# Minibinder changes against a 3-oxoacyl-ACP reductase

The target was rhamnolipids biosynthesis 3-oxoacyl-[acyl-carrier-protein] reductase from Actinomycetes.

Target sequence: MAESSLEEFSIQDWERVTQLCLTVPFFLTQALLPQLRAAASDEDPARVINIGSADGIKAPFLSTFPYPAAKAGLHHLTRQLGKVLGPEGIAVNAIAPGAFPSRRSAPVLAVHLDDFIAATPLRRIGRPDDIAGTVIYMASRAGAFLDGAVLSLDGGLVL

Starting 86-residue binder: MSDEQVEILRSMGGVSFAIVQDALIEHVAEETGSEDPEELVKKGAEYIDRKVKEAKTPEELREVQREIMREAAKALGLEEEFDRFQ

Backbone model:
Amino acid sequence: MAESSLEEFSIQDWERVTQLCLTVPFFLTQALLPQLRAAASDEDPARVINIGSADGIKAPFLSTFPYPAAKAGLHHLTRQLGKVLGPEGIAVNAIAPGAFPSRRSAPVLAVHLDDFIAATPLRRIGRPDDIAGTVIYMASRAGAFLDGAVLSLDGGLVL
Amino acid sequence: MSDEQVEILRSMGGVSFAIVQDALIEHVAEETGSEDPEELVKKGAEYIDRKVKEAKTPEELREVQREIMREAAKALGLEEEFDRFQ
Repeated sequence: MAESSLEEFSIQDWERVTQLCLTVPFFLTQALLPQLRAAASDEDPARVINIGSADGIKAPFLSTFPYPAAKAGLHHLTRQLGKVLGPEGIAVNAIAPGAFPSRRSAPVLAVHLDDFIAATPLRRIGRPDDIAGTVIYMASRAGAFLDGAVLSLDGGLVL
Repeated sequence: MSDEQVEILRSMGGVSFAIVQDALIEHVAEETGSEDPEELVKKGAEYIDRKVKEAKTPEELREVQREIMREAAKALGLEEEFDRFQ
């Protein structure tokens, strides 16, 4: 995750982040339309699940500028694609995680763990099972009526 | 996609075909060593197409879907958790 001061944030890092977090998800969905349409069903639609971020909902204090913008854009794109593809039996949803341990978050958590815990109503960071169970729910029959949703999975962090 | 592949996908009957975008993108980025948007899209689509082509029956396609989800979980660091739920 690129981080730099407002004054020195490079266009190169801006473009890289927006491409990976917003542009690629759209075009990958486009490229997979043949498979999604073939698997489409009114009763149990094919699924696209995007990974957003709590940073796309509530402004972070970290100087990661293109990341929150791109994730907010991905949340809204999720809604638009859900609207467009729903009639074809394809559901599009997003999970917006809060603080979770991952390779991407490890440097931030090494410094800010207690800050995230204190800011989180459930008083912990997320666990691997929290995301795994949510993805399985969204992909299962239990999630078949979910479309265009952006689900905060953040222990209440963005409240 | 061939007509046969289309018929296999249609016969999944209630099995959800699901793509977890960030996990697929991270998987492809690690495999290729590239963050080029066009390459990520191309290689990501090729990965899914190849996996779908491996299935000759609906039962095989269910296993392919499970493999795709496992690779997605691996990219997110959640492989063991997904295995418990599958």

All structures and binding changes here were computational predictions, not laboratory measurements.

## The binder's strand and flanking helices

Round 1 combined V20I, L24K and D49G. The binder's strand residue V20 lay against target I49 and I51, L24 touched target L28, and D49 hydrogen-bonded to target Q35. The modelled interaction became much weaker, so the starting design remained the parent sequence. I20 shifted toward target V135, while K24 and G49 scarcely reached their partners. Losing a hydrophobic contact and a hydrogen bond together probably hurt.

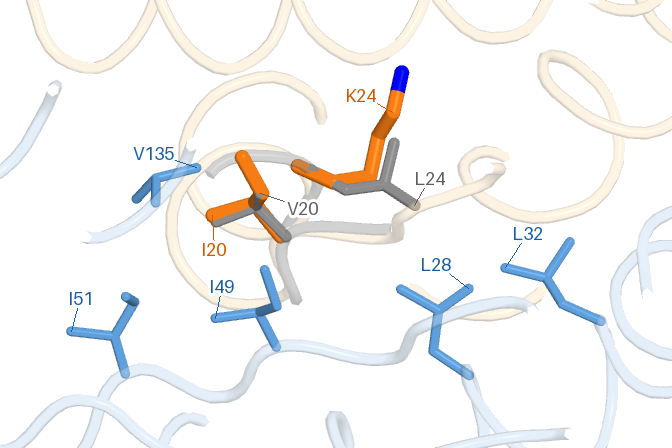
V20I and L24K near target L28, I49, I51 and V135, with old side chains gray, new ones orange and target residues blue. These views use one predicted model apiece and draw its polar contacts as dashes; only those that persist from model to model count as bonds in the text.

Round 2 tried G14R, V20F and E30D. Loop residue G14 only grazed the target, V20 covered target I49 and I51, and E30 paired with target R103. The ranking held level, and the changes were dropped. R14 stayed peripheral, F20 traded target I49 for V135, and D30 kept the salt bridge, suggesting tolerance without benefit.

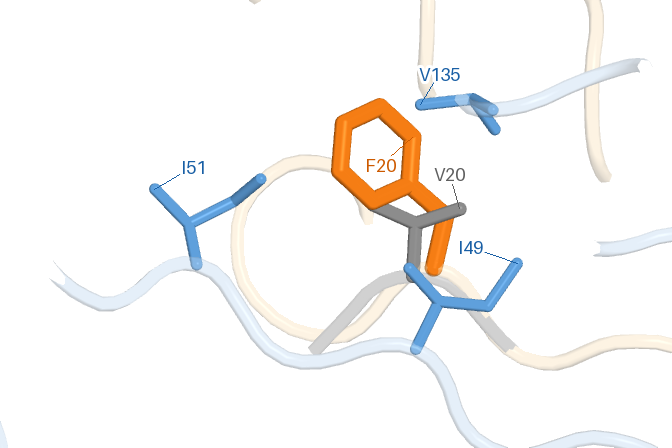
V20F beside target I49, I51 and V135.

Round 3 brought G14P, Q21I and F85L. Besides the peripheral G14, this involved Q21 in helix 2, which hydrogen-bonded to target T29 and the P25 backbone, and F85 in helix 5, which rested on target A132, G133 and I136. The design ranked higher and became the parent sequence. I21 gave up the side-chain hydrogen bonds but kept target P25, V48 and the backbone pairing with I49. L85 retained target A132 and I136, and P14 remained marginal. Isoleucine may suit this largely nonpolar pocket, though no change was tested alone.

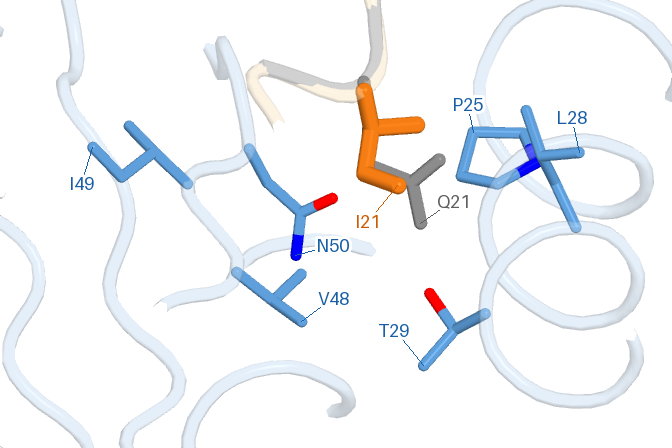
Q21I among target P25, L28, T29, V48, I49 and N50.

Round 4 made L40M, V41S and E81W. In helix 3, L40 touched target V24 and V41 touched F27 and L28; in helix 5, E81 sat by target P128 and D129. The variant ranked lower and was discarded. M40 added target L20, and S41 hydrogen-bonded to the target's L28 backbone. W81 removed a like-charge pairing, but binder R84 lost its salt bridge to target D129. Polar serine may have been a poor match for the hydrophobic patch.

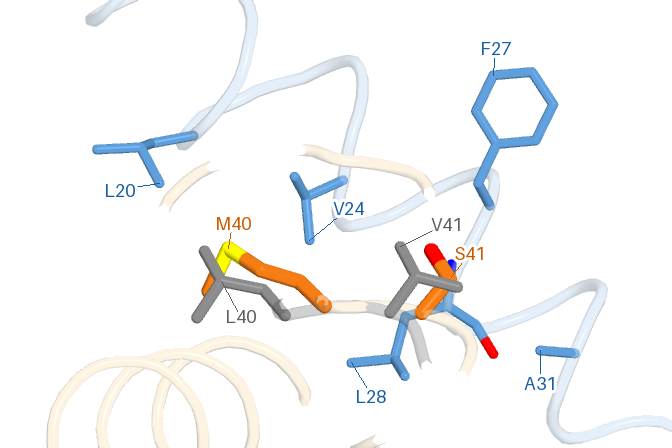
L40M and V41S facing target L20, V24, F27 and L28.

Round 5 introduced M12L, V15I and V20Y. M12 contacted target A142, V15 contacted I136 and A139, and V20 lay on I49 and I51. The modelled interaction weakened, leaving the parent sequence in place. L12 lost target A142, I15 kept its partners, and Y20 added target V135. The extra reach evidently did not compensate, but the cause was unclear.

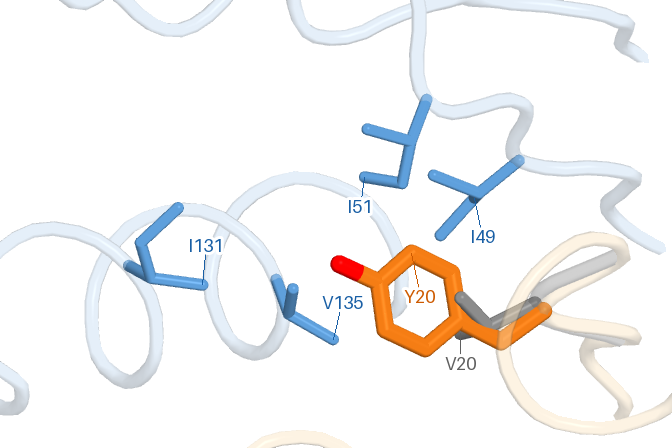
V20Y near target I49, I51, I131 and V135.

## The N-terminal region and helix 5

Round 6 tested M1H alone, at a terminus that only brushed target D129. The rank was essentially unchanged, and the parent sequence stayed. H1 found no stable partner, suggesting that this end contributed little.

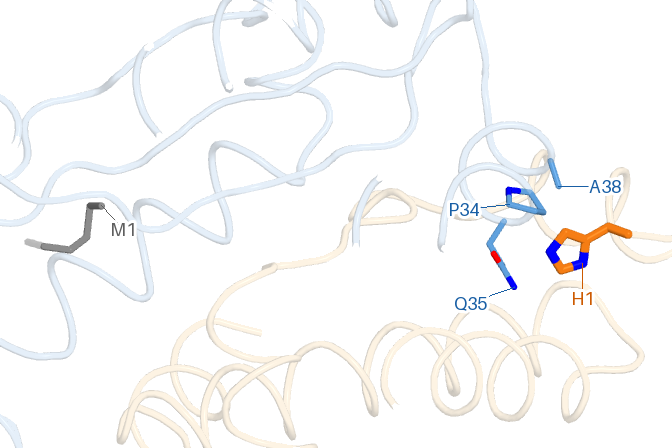
M1H near target P34, Q35 and A38, with the old binder overlaid on the new pose.

Round 7 joined M1A, M12R and R84Y. M1 was barely engaged, M12 touched target A142, and R84 formed a salt bridge with target D129. The modelled interaction stayed about as strong, and nothing was kept. A1 remained marginal, R12 paired with target D44 but approached the like-charged R141, and Y84 hydrogen-bonded to the target's G133 backbone. Gains and losses may have cancelled.

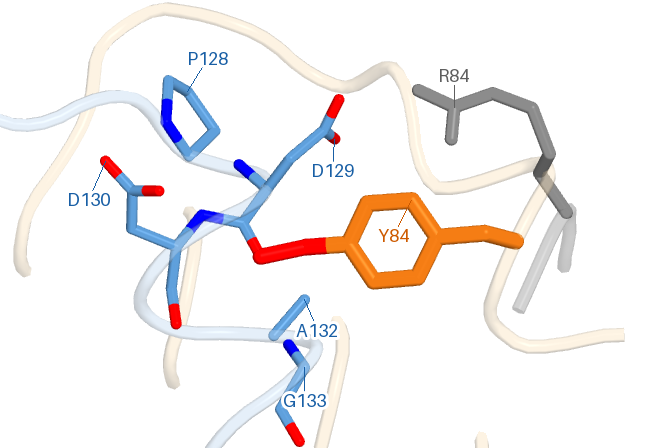
R84Y beside target D129, A132 and G133.

In round 8, S16G removed a loop hydroxyl that hydrogen-bonded to target D44 and R47. This made no appreciable difference to the ranking and was not adopted. G16 preserved the backbone bond to target A139, so the side-chain bonds appeared dispensable.

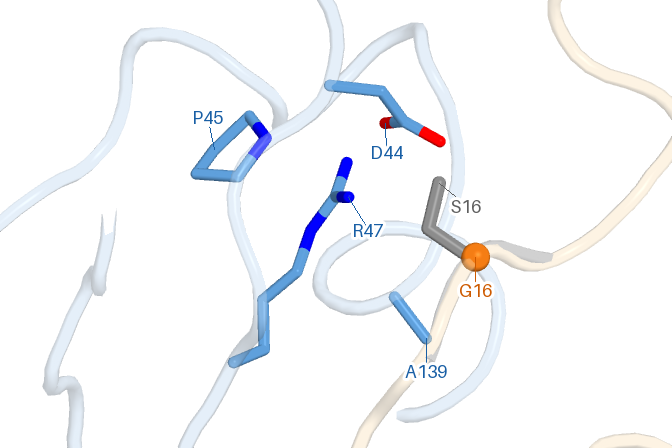
S16G near target D44, R47 and A139.

Round 9 applied F17Y, P37A and V41I. Loop residue F17 nestled against target Q35, L36 and A39, while in helix 3, P37 touched target Q19 and V24, and V41 touched F27 and L28. The design ranked lower and was set aside. Y17 lost target Q35, A37 lost V24, and I41 exchanged L28 for V24. Poorer packing at any of these sites could have been responsible.

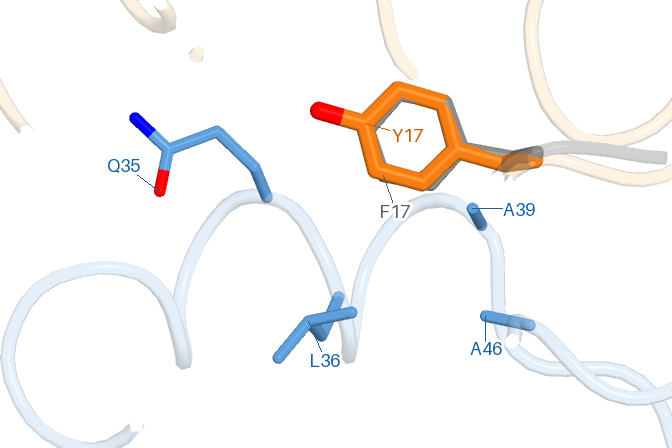
F17Y against target Q35, L36, A39 and A46.

Round 10 substituted F17E, E81D and R84K. F17 occupied the target's Q35, L36 and A39 pocket, E81 lay on target P128 and D129, and R84 paired with that aspartate. A much weaker modelled interaction followed, and the parent sequence stood. E17 kept only target A39 and its backbone bond to R47, while D81 and K84 disengaged. Binder D49 also lost its bond to target Q35. A charge in the mostly nonpolar pocket was a plausible culprit, since removing R84's salt bridge had been tolerated in round 7.

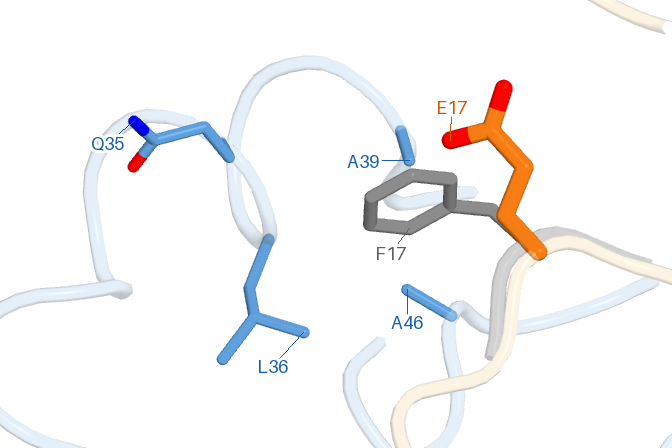
F17E beside target Q35, L36, A39 and A46.

## The target's R16 to V24 surface

Round 11 shortened a loop side chain with E35D, where E35 paired with target R16 and touched L20. The variant ranked alongside the parent sequence and did not replace it. D35 preserved both contacts, so either acid seemed adequate.

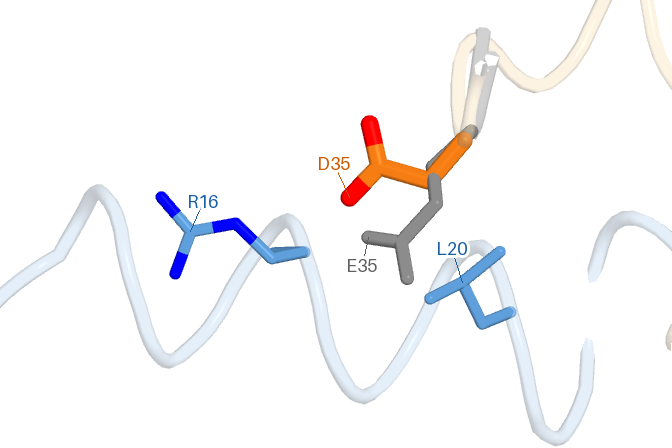
E35D next to target R16 and L20.

Round 12 examined L40F, at the helix 3 contact with target V24. The modelled interaction held steady, and leucine was retained. F40 additionally reached target L20, but binder E35 lost both L20 and its R16 salt bridge, perhaps offsetting the gain.

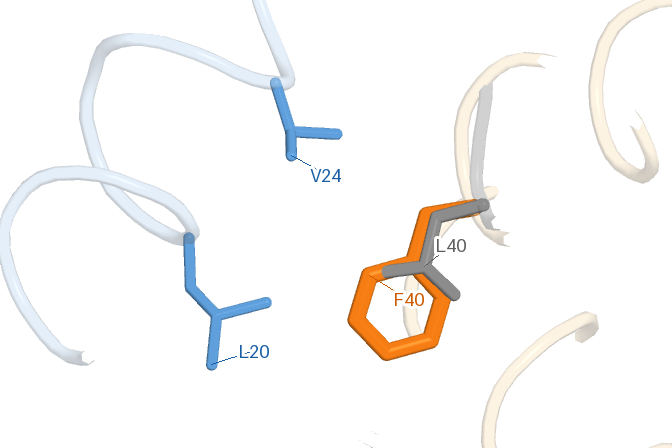
L40F over target L20 and V24.

## Pockets around the strand

Round 13 changed only F17L, in the pocket formed by target Q35, L36 and A39. The modelled interaction grew stronger, and this design became the parent sequence. L17 kept those partners and the backbone bond to target R47, while binder M12 and S16 shed some contacts. The contacts alone did not explain the gain. Leucine may fit more comfortably than an aromatic ring while supplying the nonpolar surface that glutamate lacked.

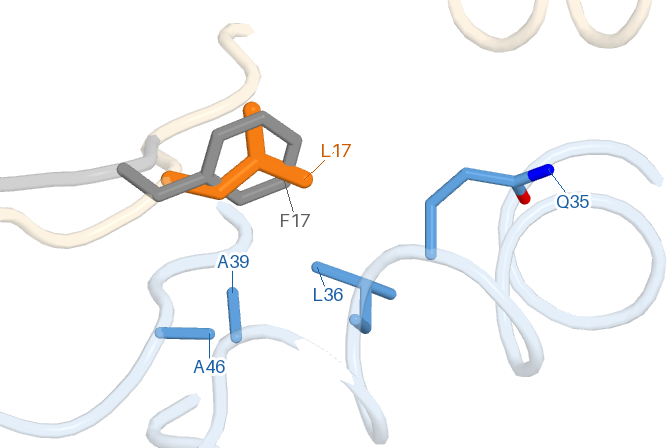
F17L among target Q35, L36, A39 and A46.

Round 14 grouped V20L, D22Q and A45V. V20 rested on target I49 and I51, D22 in helix 2 formed a salt bridge with target K71, and A45 in helix 3 touched target A31. The result ranked lower and was not carried forward. L20 gained target V135 and V45 gained target L32, but neutral Q22 lost the salt bridge, which may have outweighed the added packing.

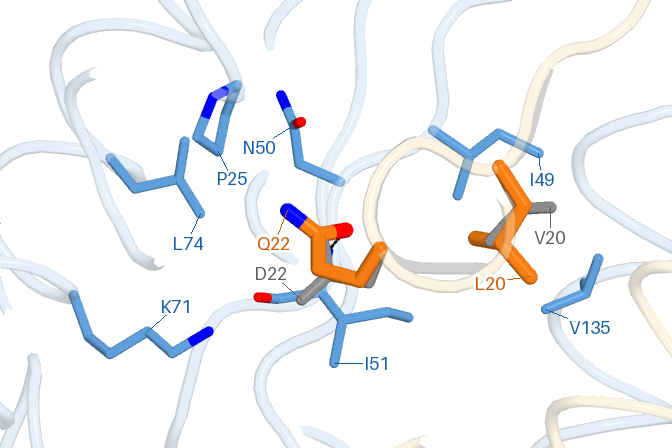
V20L and D22Q near target I49, N50, I51, K71 and V135.

Round 15 comprised R10F, I21F and D49E. R10 in helix 1 skimmed target R37 and A38, I21 sat on target P25 and V48, and D49 hydrogen-bonded to target Q35. The design ranked far below the parent sequence and was dropped. F10 had no lasting contact, F21 spread onto target L28, T29 and L32, and E49 lost the hydrogen bond. The ring may have crowded its pocket, although the Q35 bond had also vanished in the large declines of rounds 1 and 10.

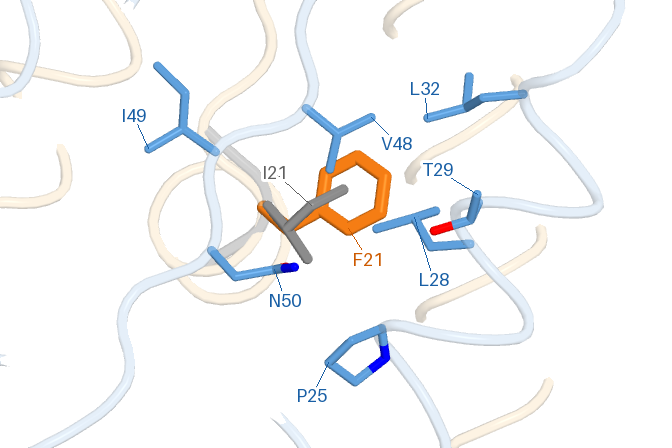
I21F surrounded by target P25, L28, T29, L32 and V48.

Round 16 carried I19A, I25F and I48Q. Strand residue I19 and helix 3 residue I48 both pressed on target L32, and I25 in helix 2 covered target V24 and P25. The modelled interaction weakened sharply, so the changes were rejected. A19 kept its backbone pairing but lost target L32, F25 added L28, and Q48 remained against L32 while hydrogen-bonding to Q35. Thinning the hydrophobic cover over target L32 was a likely cost.

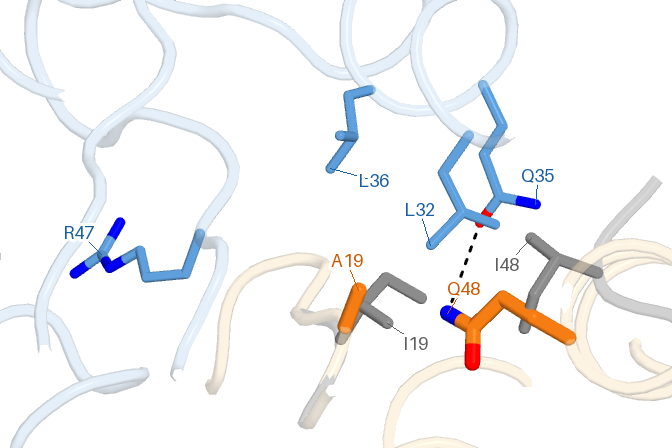
I19A and I48Q around target L32, Q35, L36 and R47.

## The resulting complex

The best design came from round 13 and carried G14P, F17L, Q21I and F85L. It ranked far higher than the start, with a confidently predicted interface.

Final sequence: MSDEQVEILRSMGPVSLAIVIDALIEHVAEETGSEDPEELVKKGAEYIDRKVKEAKTPEELREVQREIMREAAKALGLEEEFDRLQ

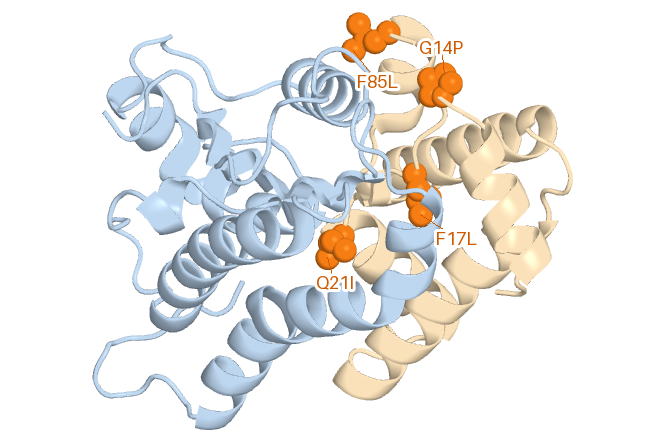
The whole final complex, with the target pale blue, the binder pale orange and side chains differing from the start as orange spheres.

## What the predictions favored

The predictions favored backbone pairing of binder positions 17, 19 and 21 with target R47 and I49, surrounded by medium-sized aliphatic side chains. Leucine at 17 had the clearest support, being the only improvement made alone. Grouped changes pointed to isoleucine at 19 and 21 and valine at 20, where larger residues never came with a gain.

The preferred binder also placed nonpolar residues 24, 25, 40, 41 and 48 over the target's V24 to L32 helix, and L78, F82 and L85 over its P128 to I136 surface. Among polar contacts, binder D49 with target Q35 and D22 with target K71 seemed most worth preserving, whereas positions 1, 16, 35 and 40 tolerated the single changes tried.

The modelled results argued, tentatively, against polar or charged side chains on the hydrophobic patches, aromatic bulk at 17 or 21, and trimming I19. Additional contacts alone did not reliably strengthen predicted binding.